# Minibinder variants against a Leptospira response regulator receiver domain

The starting design was a 72-residue minibinder whose three helices lay against a response regulator receiver domain protein from Leptospira.

Target sequence: MKNQMRILLVEDELLTAMLIERELKKAGFIIFEHVTTGEKALTSADRNPPDLVLMDIMLAGGLDGIETASRLRSRVDVPIIFITGYTDLSIRARAEKISPLAYLVKPIEMNNLKAIIASCSS

Starting design: STQEERDRATKRIMERNVGEFTDDEVIYYYKKVMDDRDEQMRNPKTRRGFIILAKVVEKKYKKVMRRLGKLN

The two are predicted to dock like this:
């Protein structure tokens, strides 16, 4: 069991990222790094392997969050929590092929997110 | 309108959160606002929320920097 979990947040909306960061800090969790694109997420994970990834599916840039997660998993064995504003069944089916730890729909119920993360640290 | 209601709610949330920031947090988020401005403004998904965030953070940043003697 690790004493400090390294959480990578991949979210292109700074407002959303800020709210997540502050709520997790209140629960004793630190976002080790926040990036805004899938490409930056891959670079970050190579340099500083995370223990957990919070992944927005709808990312700006060349990679969506599902493709980003697939590429991350080929490099590291890391639990992934998807966060999305979408309920599209085809997107959900693609996401579930990644075997995510959870699939959360925005607006995020922060108590649920905190509980899921806490379960990883035990 | 419904969008105006969402913008007002977003602004209240941002003002509350930014109001609780330490000076170091204000400086940190001001840098993120500056570094990511072009990307955030270019993307229709992020543009509206970013404008609200940037105004609130920039206002607080100016207060902090004046208190520290680094801005007139």
């Amino acid at each position: 069991m690790k004493n400090q979990m390294r959480i990578l947040l991949v979210e292109d909306e700074l407002l959303t990222a800020m709210l997540i960061e502050r709520e997790l800090k209140k629960a004793g969790f630190i976002i080790f790094e926040h990036v805004t694109t899938g490409e930056k997420a891959l670079t970050s994970a190579d340099r500083n392997p995370p223990d957990l990834v919070l992944m927005d599916i709808m990312l700006a840039g060349g990679l969506d969050g599902i493709e980003t997660a697939s590429r991350l998993r080929s490099r590291v064995d890391v639990p992934i929590i998807f966060i999305t504003g979408y309920t599209d069944l085809s997107i959900r089916a693609r996401a579930e092929k990644i075997s995510p730890l959870a699939y959360l729909v925005k607006p995020i119920e922060m108590n649920n997110l905190k509980a899921i993360i806490a379960s990883c640290s035990s | 309108s419904t969008q105006e209601e969402r913008d007002r709610a977003t602004k209240r949330i941002m003002e509350r959160n930014v109001g609780e920031f330490t000076d170091d947090e204000v400086i940190y988020y001001y840098k993120k606002v500056m570094d990511d401005r072009d990307e955030q403004m270019r993307n229709p998904k992020t543009r509206r929320g970013f404008i609200i965030l940037a105004k609130v953070v920039e206002k607080k940043y100016k207060k902090v920097m004046r208190r520290l003697g680094k801005l007139n």

Binder residues Met14, Phe21, Tyr29, Phe50 and Leu53 covered a hydrophobic patch formed by Leu14, Leu15, Met18 and Leu19 on a target helix. At one end, binder Glu20 and Glu25 paired with target Arg22; at the other, binder Gln40 and Lys45 engaged Asp12 in a target loop. All structures and outcomes here were computed, and binding was never measured. Substitutions always refer to the binder.

1. Ile13Lys changed a first-helix residue that grazed target Leu19. It was expected to make little difference and was not kept. The lysine rested against Leu19, its aliphatic stem probably standing in for isoleucine.

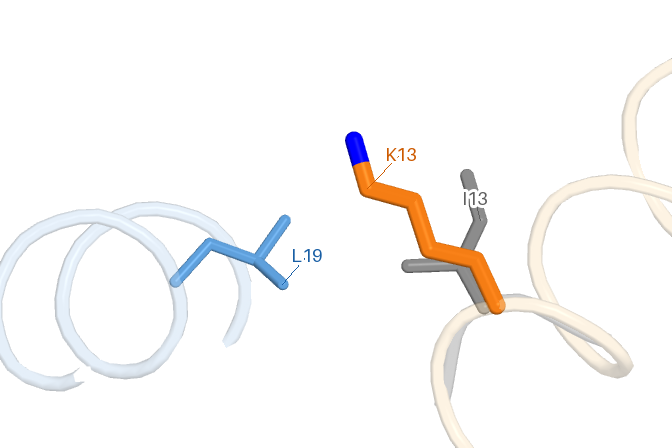
Ile13Lys beside target Leu19, with the old side chain gray, the new one orange and the target blue. In every panel, a dashed line is a polar contact in that particular model; only those that persist from model to model count as bonds in the text.

2. Val33Arg replaced a second-helix valine at the edge of target Leu14. The substitution was expected to hurt. Arginine found no lasting partner, and binder Lys32 lost its hydrogen bond to target His34, suggesting that a long, charged side chain disturbed its neighbour.

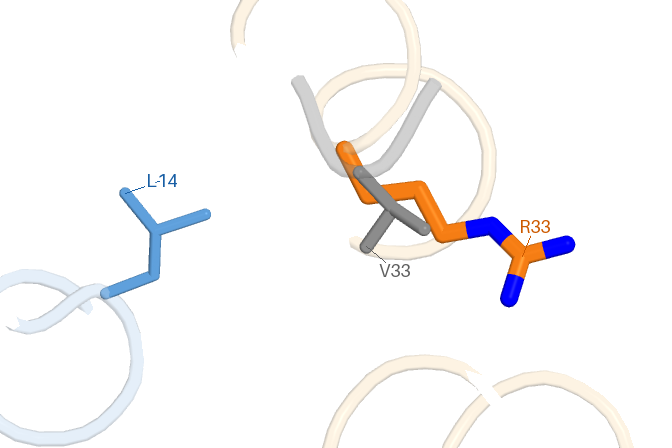
Val33Arg with target Leu14.

3. Gln40Arg altered a second-helix glutamine that hydrogen-bonded to the backbone of target Asp12 and lay against target Leu14. This was expected to hurt. Arginine kept the packing but lost the backbone bond, a likely cause. Binder Lys32 also left target His34 for a salt bridge with target Glu21.

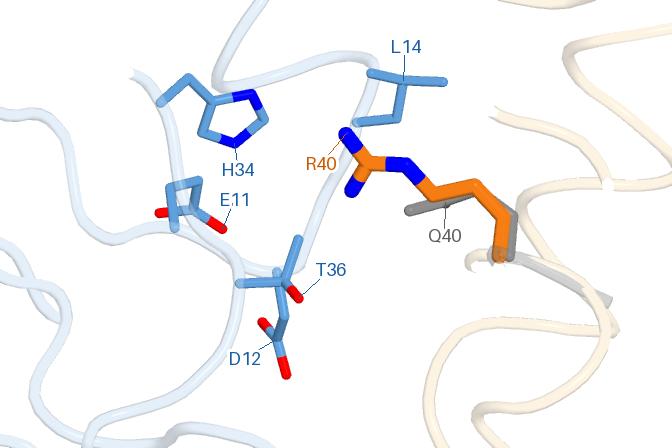
Gln40Arg near target Asp12, Leu14 and His34, with the old binder overlaid on the new pose.

4. Gly49Lys added a side chain in the third helix, where glycine had brushed target Leu15. The expected effect was neutral, and glycine stayed. Lysine only skimmed target Glu13, apparently forming no useful charge pair.

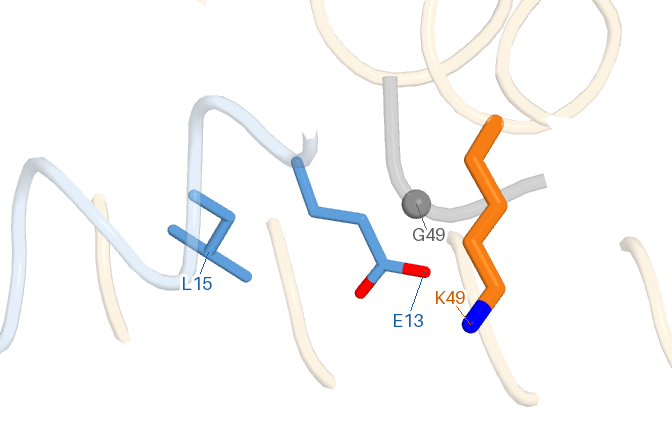
Gly49Lys with target Glu13 and Leu15.

5. Asn17Leu replaced a first-helix residue in faint contact with target Met18, Leu19 and Arg22. It was expected neither to help nor to hurt, so the start remained the working design. Leucine settled against Leu19 and Arg22, but extra packing here seemed to matter little.

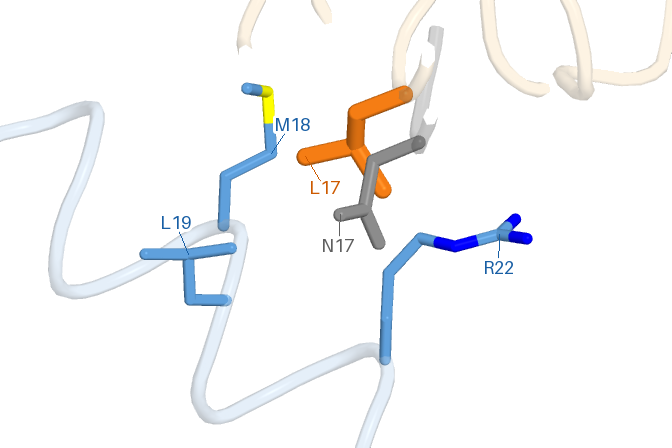
Asn17Leu with target Met18, Leu19 and Arg22.

6. Met14Ser and Met34Val came together. In the first helix, Met14 had covered target Leu15, Met18 and Leu19; in the second, Met34 had no stable target contact. The pair was expected to help and entered the working design. Ser14 only brushed target Leu15 and Val34 stayed out of the interface, while binder Asn17 gained packing on target Met18 and a hydrogen bond to target Arg22. Removing bulk may have let neighbours settle, though neither substitution was tested alone.

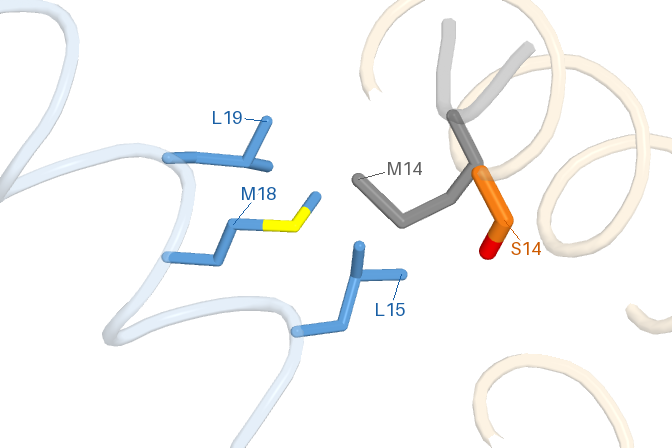
Met14Ser with target Leu15, Met18 and Leu19.

7. Asn17Val removed an asparagine that now touched target Met18 and Leu19 and hydrogen-bonded to target Arg22. No real change was expected, and asparagine was retained. Valine kept only the Leu19 contact, while binder Ile13 lost its packing there. As with leucine, position 17 appeared tolerant.

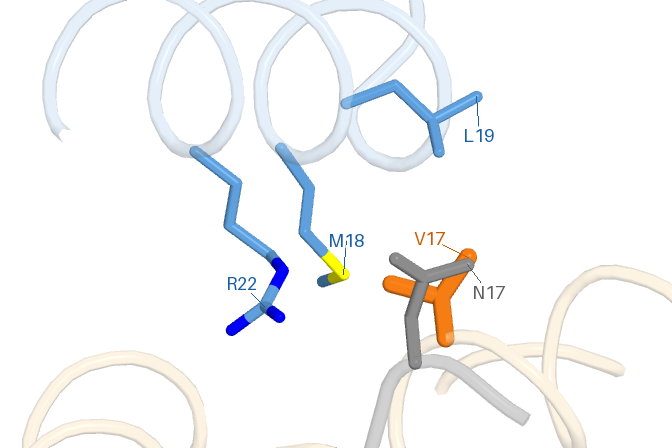
Asn17Val with target Met18, Leu19 and Arg22.

8. Tyr29Leu exchanged a second-helix tyrosine that rested on target Met18 and hydrogen-bonded to target Glu21. Expected to help, it was carried forward. Leucine itself only grazed target Leu14 and Met18, but binder Phe21 reached target Leu15 and Leu19, and binder Glu25 reached Met18. The smaller residue may have let Phe21 seat more fully, outweighing contacts lost by binder Ile13 and Asn17.

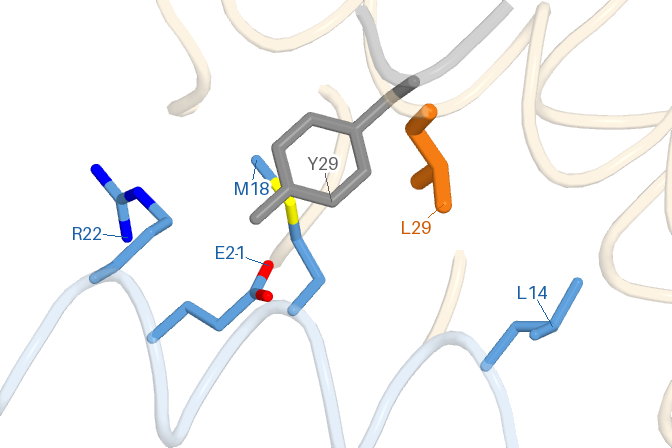
Tyr29Leu with target Leu14, Met18, Glu21 and Arg22.

9. Asn43Tyr changed a binder loop residue lying against target Ala60. This design was expected to help and became the working design. Tyrosine spanned target Ala60 and Gly61, whose small size probably suited a flat ring. Binder Asp36 took over from Glu39 in hydrogen-bonding to target Thr36, and binder Asn17 gained contact with target Leu15.

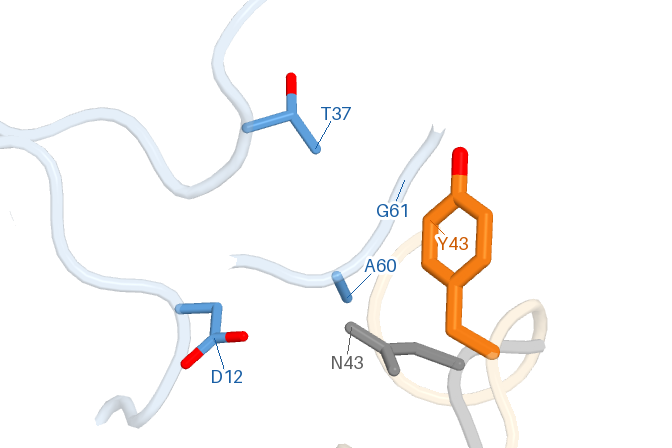
Asn43Tyr with target Asp12, Thr37, Ala60 and Gly61.

10. Glu39Ser shortened a second-helix glutamate that touched target Thr37 and formed a salt bridge with target Lys40. It was expected to hurt badly. The binder could no longer be placed reliably, plausibly because serine lacked the reach and charge to pair with Lys40.

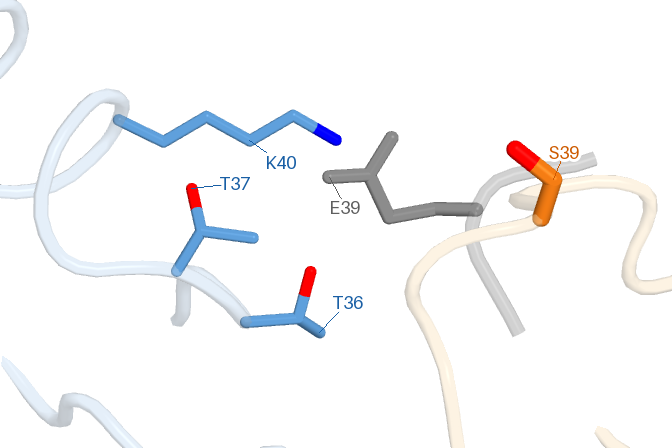
Glu39Ser with target Thr36, Thr37 and Lys40.

11. Gln40Asn trimmed a methylene from the glutamine that met target Leu14 and the backbone of target Asp12. The substitution was expected to hurt severely, and the binding arrangement became uncertain. The shorter amide may have fallen short of that backbone.

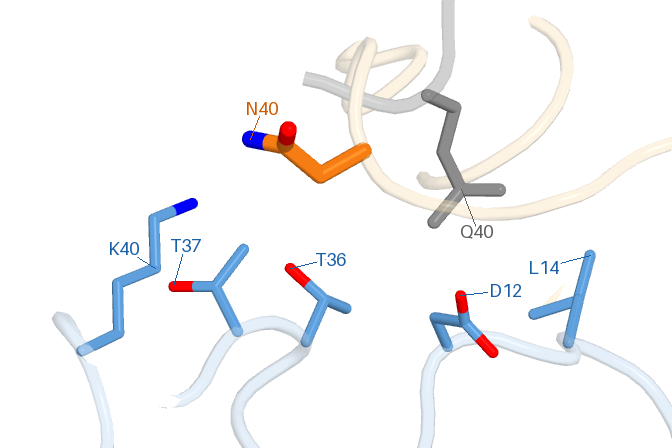
Gln40Asn with target Asp12, Leu14 and Thr36.

12. Thr46Tyr enlarged a third-helix residue resting on target Asp12. It was expected to hurt. Tyrosine added a hydrogen bond to Asp12 and contact with target Ala60, but binder Lys45 lost its Asp12 salt bridge and its packing on target Met58. Binder Glu39 also lost its bridge to target Lys40. The ring probably displaced more valuable interactions than it supplied.

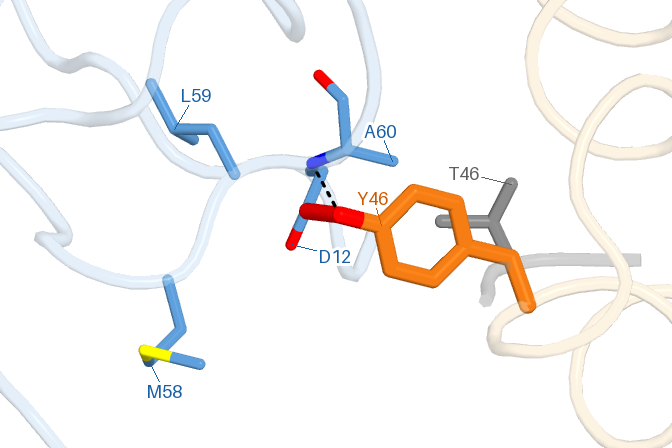
Thr46Tyr with target Asp12, Met58, Leu59 and Ala60.

13. Leu29Phe and Leu53Phe replaced a second-helix leucine on target Met18 and a third-helix leucine on target Leu14 and Leu15. Together they were expected to hurt greatly. No dependable placement emerged. Crowding would fit the earlier preference for leucine over tyrosine at position 29, but either substitution could have been responsible.

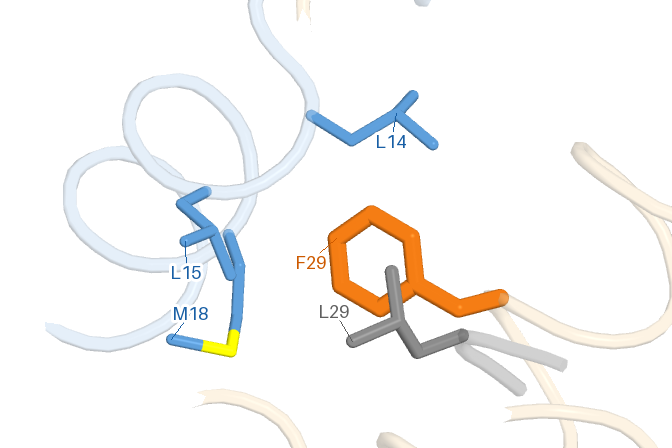
Leu29Phe with target Leu14, Leu15 and Met18.

14. Phe21Trp and Glu25Arg were combined. From its loop, Phe21 had covered target Leu15, Met18, Leu19 and Arg22, while second-helix Glu25 had touched Met18 and paired with Arg22. This design was expected to hurt a great deal. Trp21 retained only Met18, and Arg25 paired with target Glu21 instead, although binder Glu20 picked up Arg22. Poor ring fit and charge reversal beside Arg22 were both plausible causes and could not be separated.

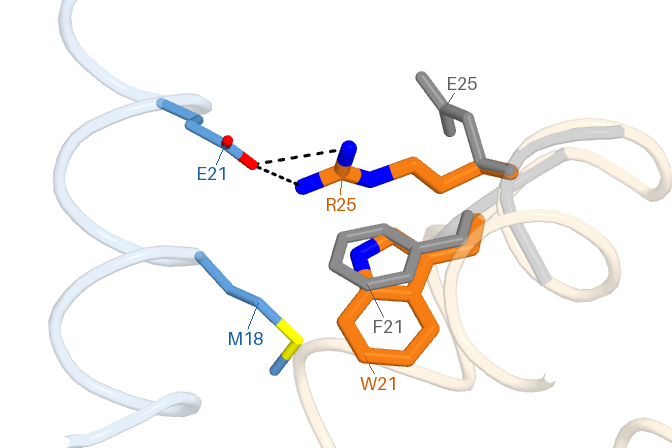
Phe21Trp and Glu25Arg near target Met18 and Glu21, with the old binder overlaid on the new pose.

15. Lys45Met and Phe50Leu both altered the third helix. Lys45 had paired with target Asp12, hydrogen-bonded to the backbone of target Met58 and lain along that loop through Ala60; Phe50 had rested on target Leu14. The combination was expected to hurt sharply and left the binder's position unresolved. Methionine could not supply lysine's polar bonds, and leucine may have covered Leu14 less well, but their separate effects were unknown.

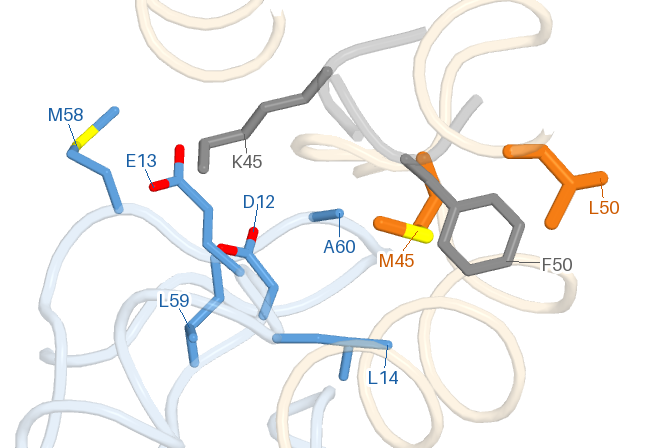
Lys45Met and Phe50Leu near target Asp12, Leu14 and Met58, with the variant overlaid on the earlier pose.

16. Phe21Ile changed only the loop residue spanning target Leu15, Met18, Leu19 and Arg22. It was expected to hurt badly. Isoleucine reached just Met18, and binder Asp36 lost its hold on target Thr36. Tryptophan had shown the same shrunken footprint, suggesting that the site needed phenylalanine's shape as well as its hydrophobicity.

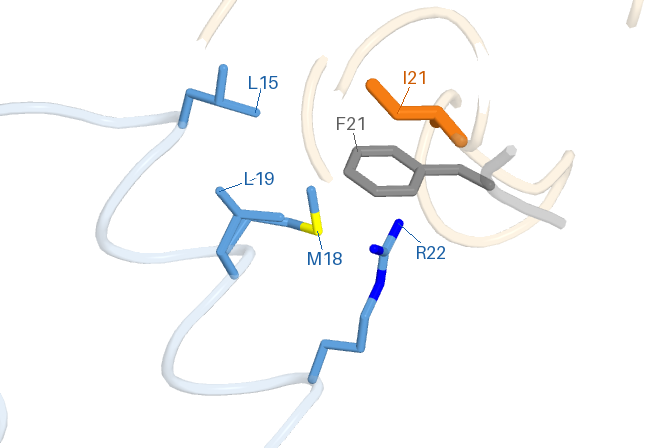
Phe21Ile with target Leu15, Met18, Leu19 and Arg22.

17. Gln40Phe put a ring in place of the glutamine touching target Leu14 and bonded to the backbone of target Asp12. This was expected to hurt. Phenylalanine lay against target Leu14 and Thr36, while binder Glu39 replaced Asp36 as the hydrogen-bond partner of Thr36. As with arginine, packing apparently could not make up for the missing backbone bond.

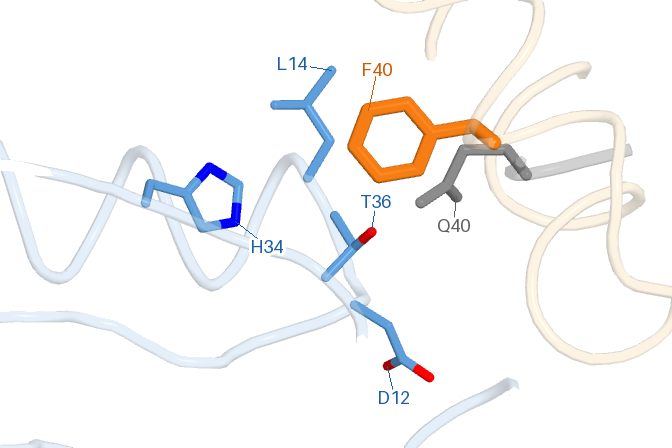
Gln40Phe with target Asp12, Leu14, His34 and Thr36.

Design 9 was the best overall, carrying Met14Ser, Tyr29Leu, Met34Val and Asn43Tyr. It was predicted to be far better than the start, and its interface was modelled with confidence.

Final design: STQEERDRATKRISERNVGEFTDDEVIYLYKKVVDDRDEQMRYPKTRRGFIILAKVVEKKYKKVMRRLGKLN

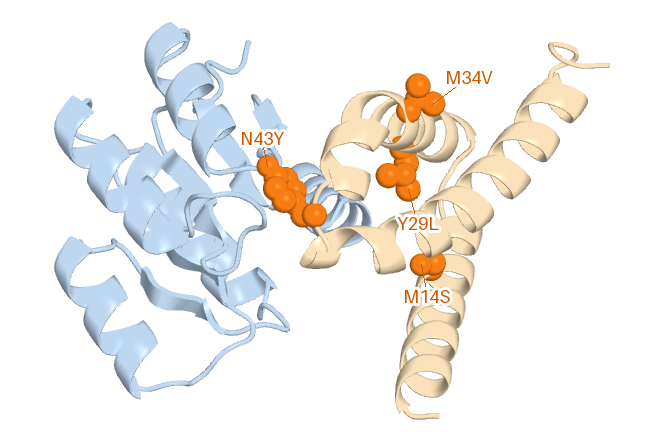
The final complex, with the target pale blue, the binder pale orange and the side chains that differ from the start as orange spheres.

The predictions favored closely fitted hydrophobic cover over the target helix: binder Phe21 across target Leu15, Met18 and Leu19, and leucine rather than tyrosine at binder position 29. Binder Phe50 and Leu53 covered target Leu14 and binder Glu25 paired with target Arg22, although these were changed only in paired substitutions. The binder's Ser14 and Val34 were likewise supported only as a pair. Toward the target's loops, the favored residues were binder Gln40 for the backbone of target Asp12, binder Glu39 for target Lys40, binder Tyr43 over target Ala60 and Gly61, and probably binder Lys45 for the charge of Asp12.

Binder positions 13, 17 and 49 were indifferent to the substitutions tried. The predictions argued against replacing the binder's Phe21 or Gln40, shortening Glu39 to serine, placing arginine at 33 or tyrosine at 46, and putting phenylalanine at both 29 and 53.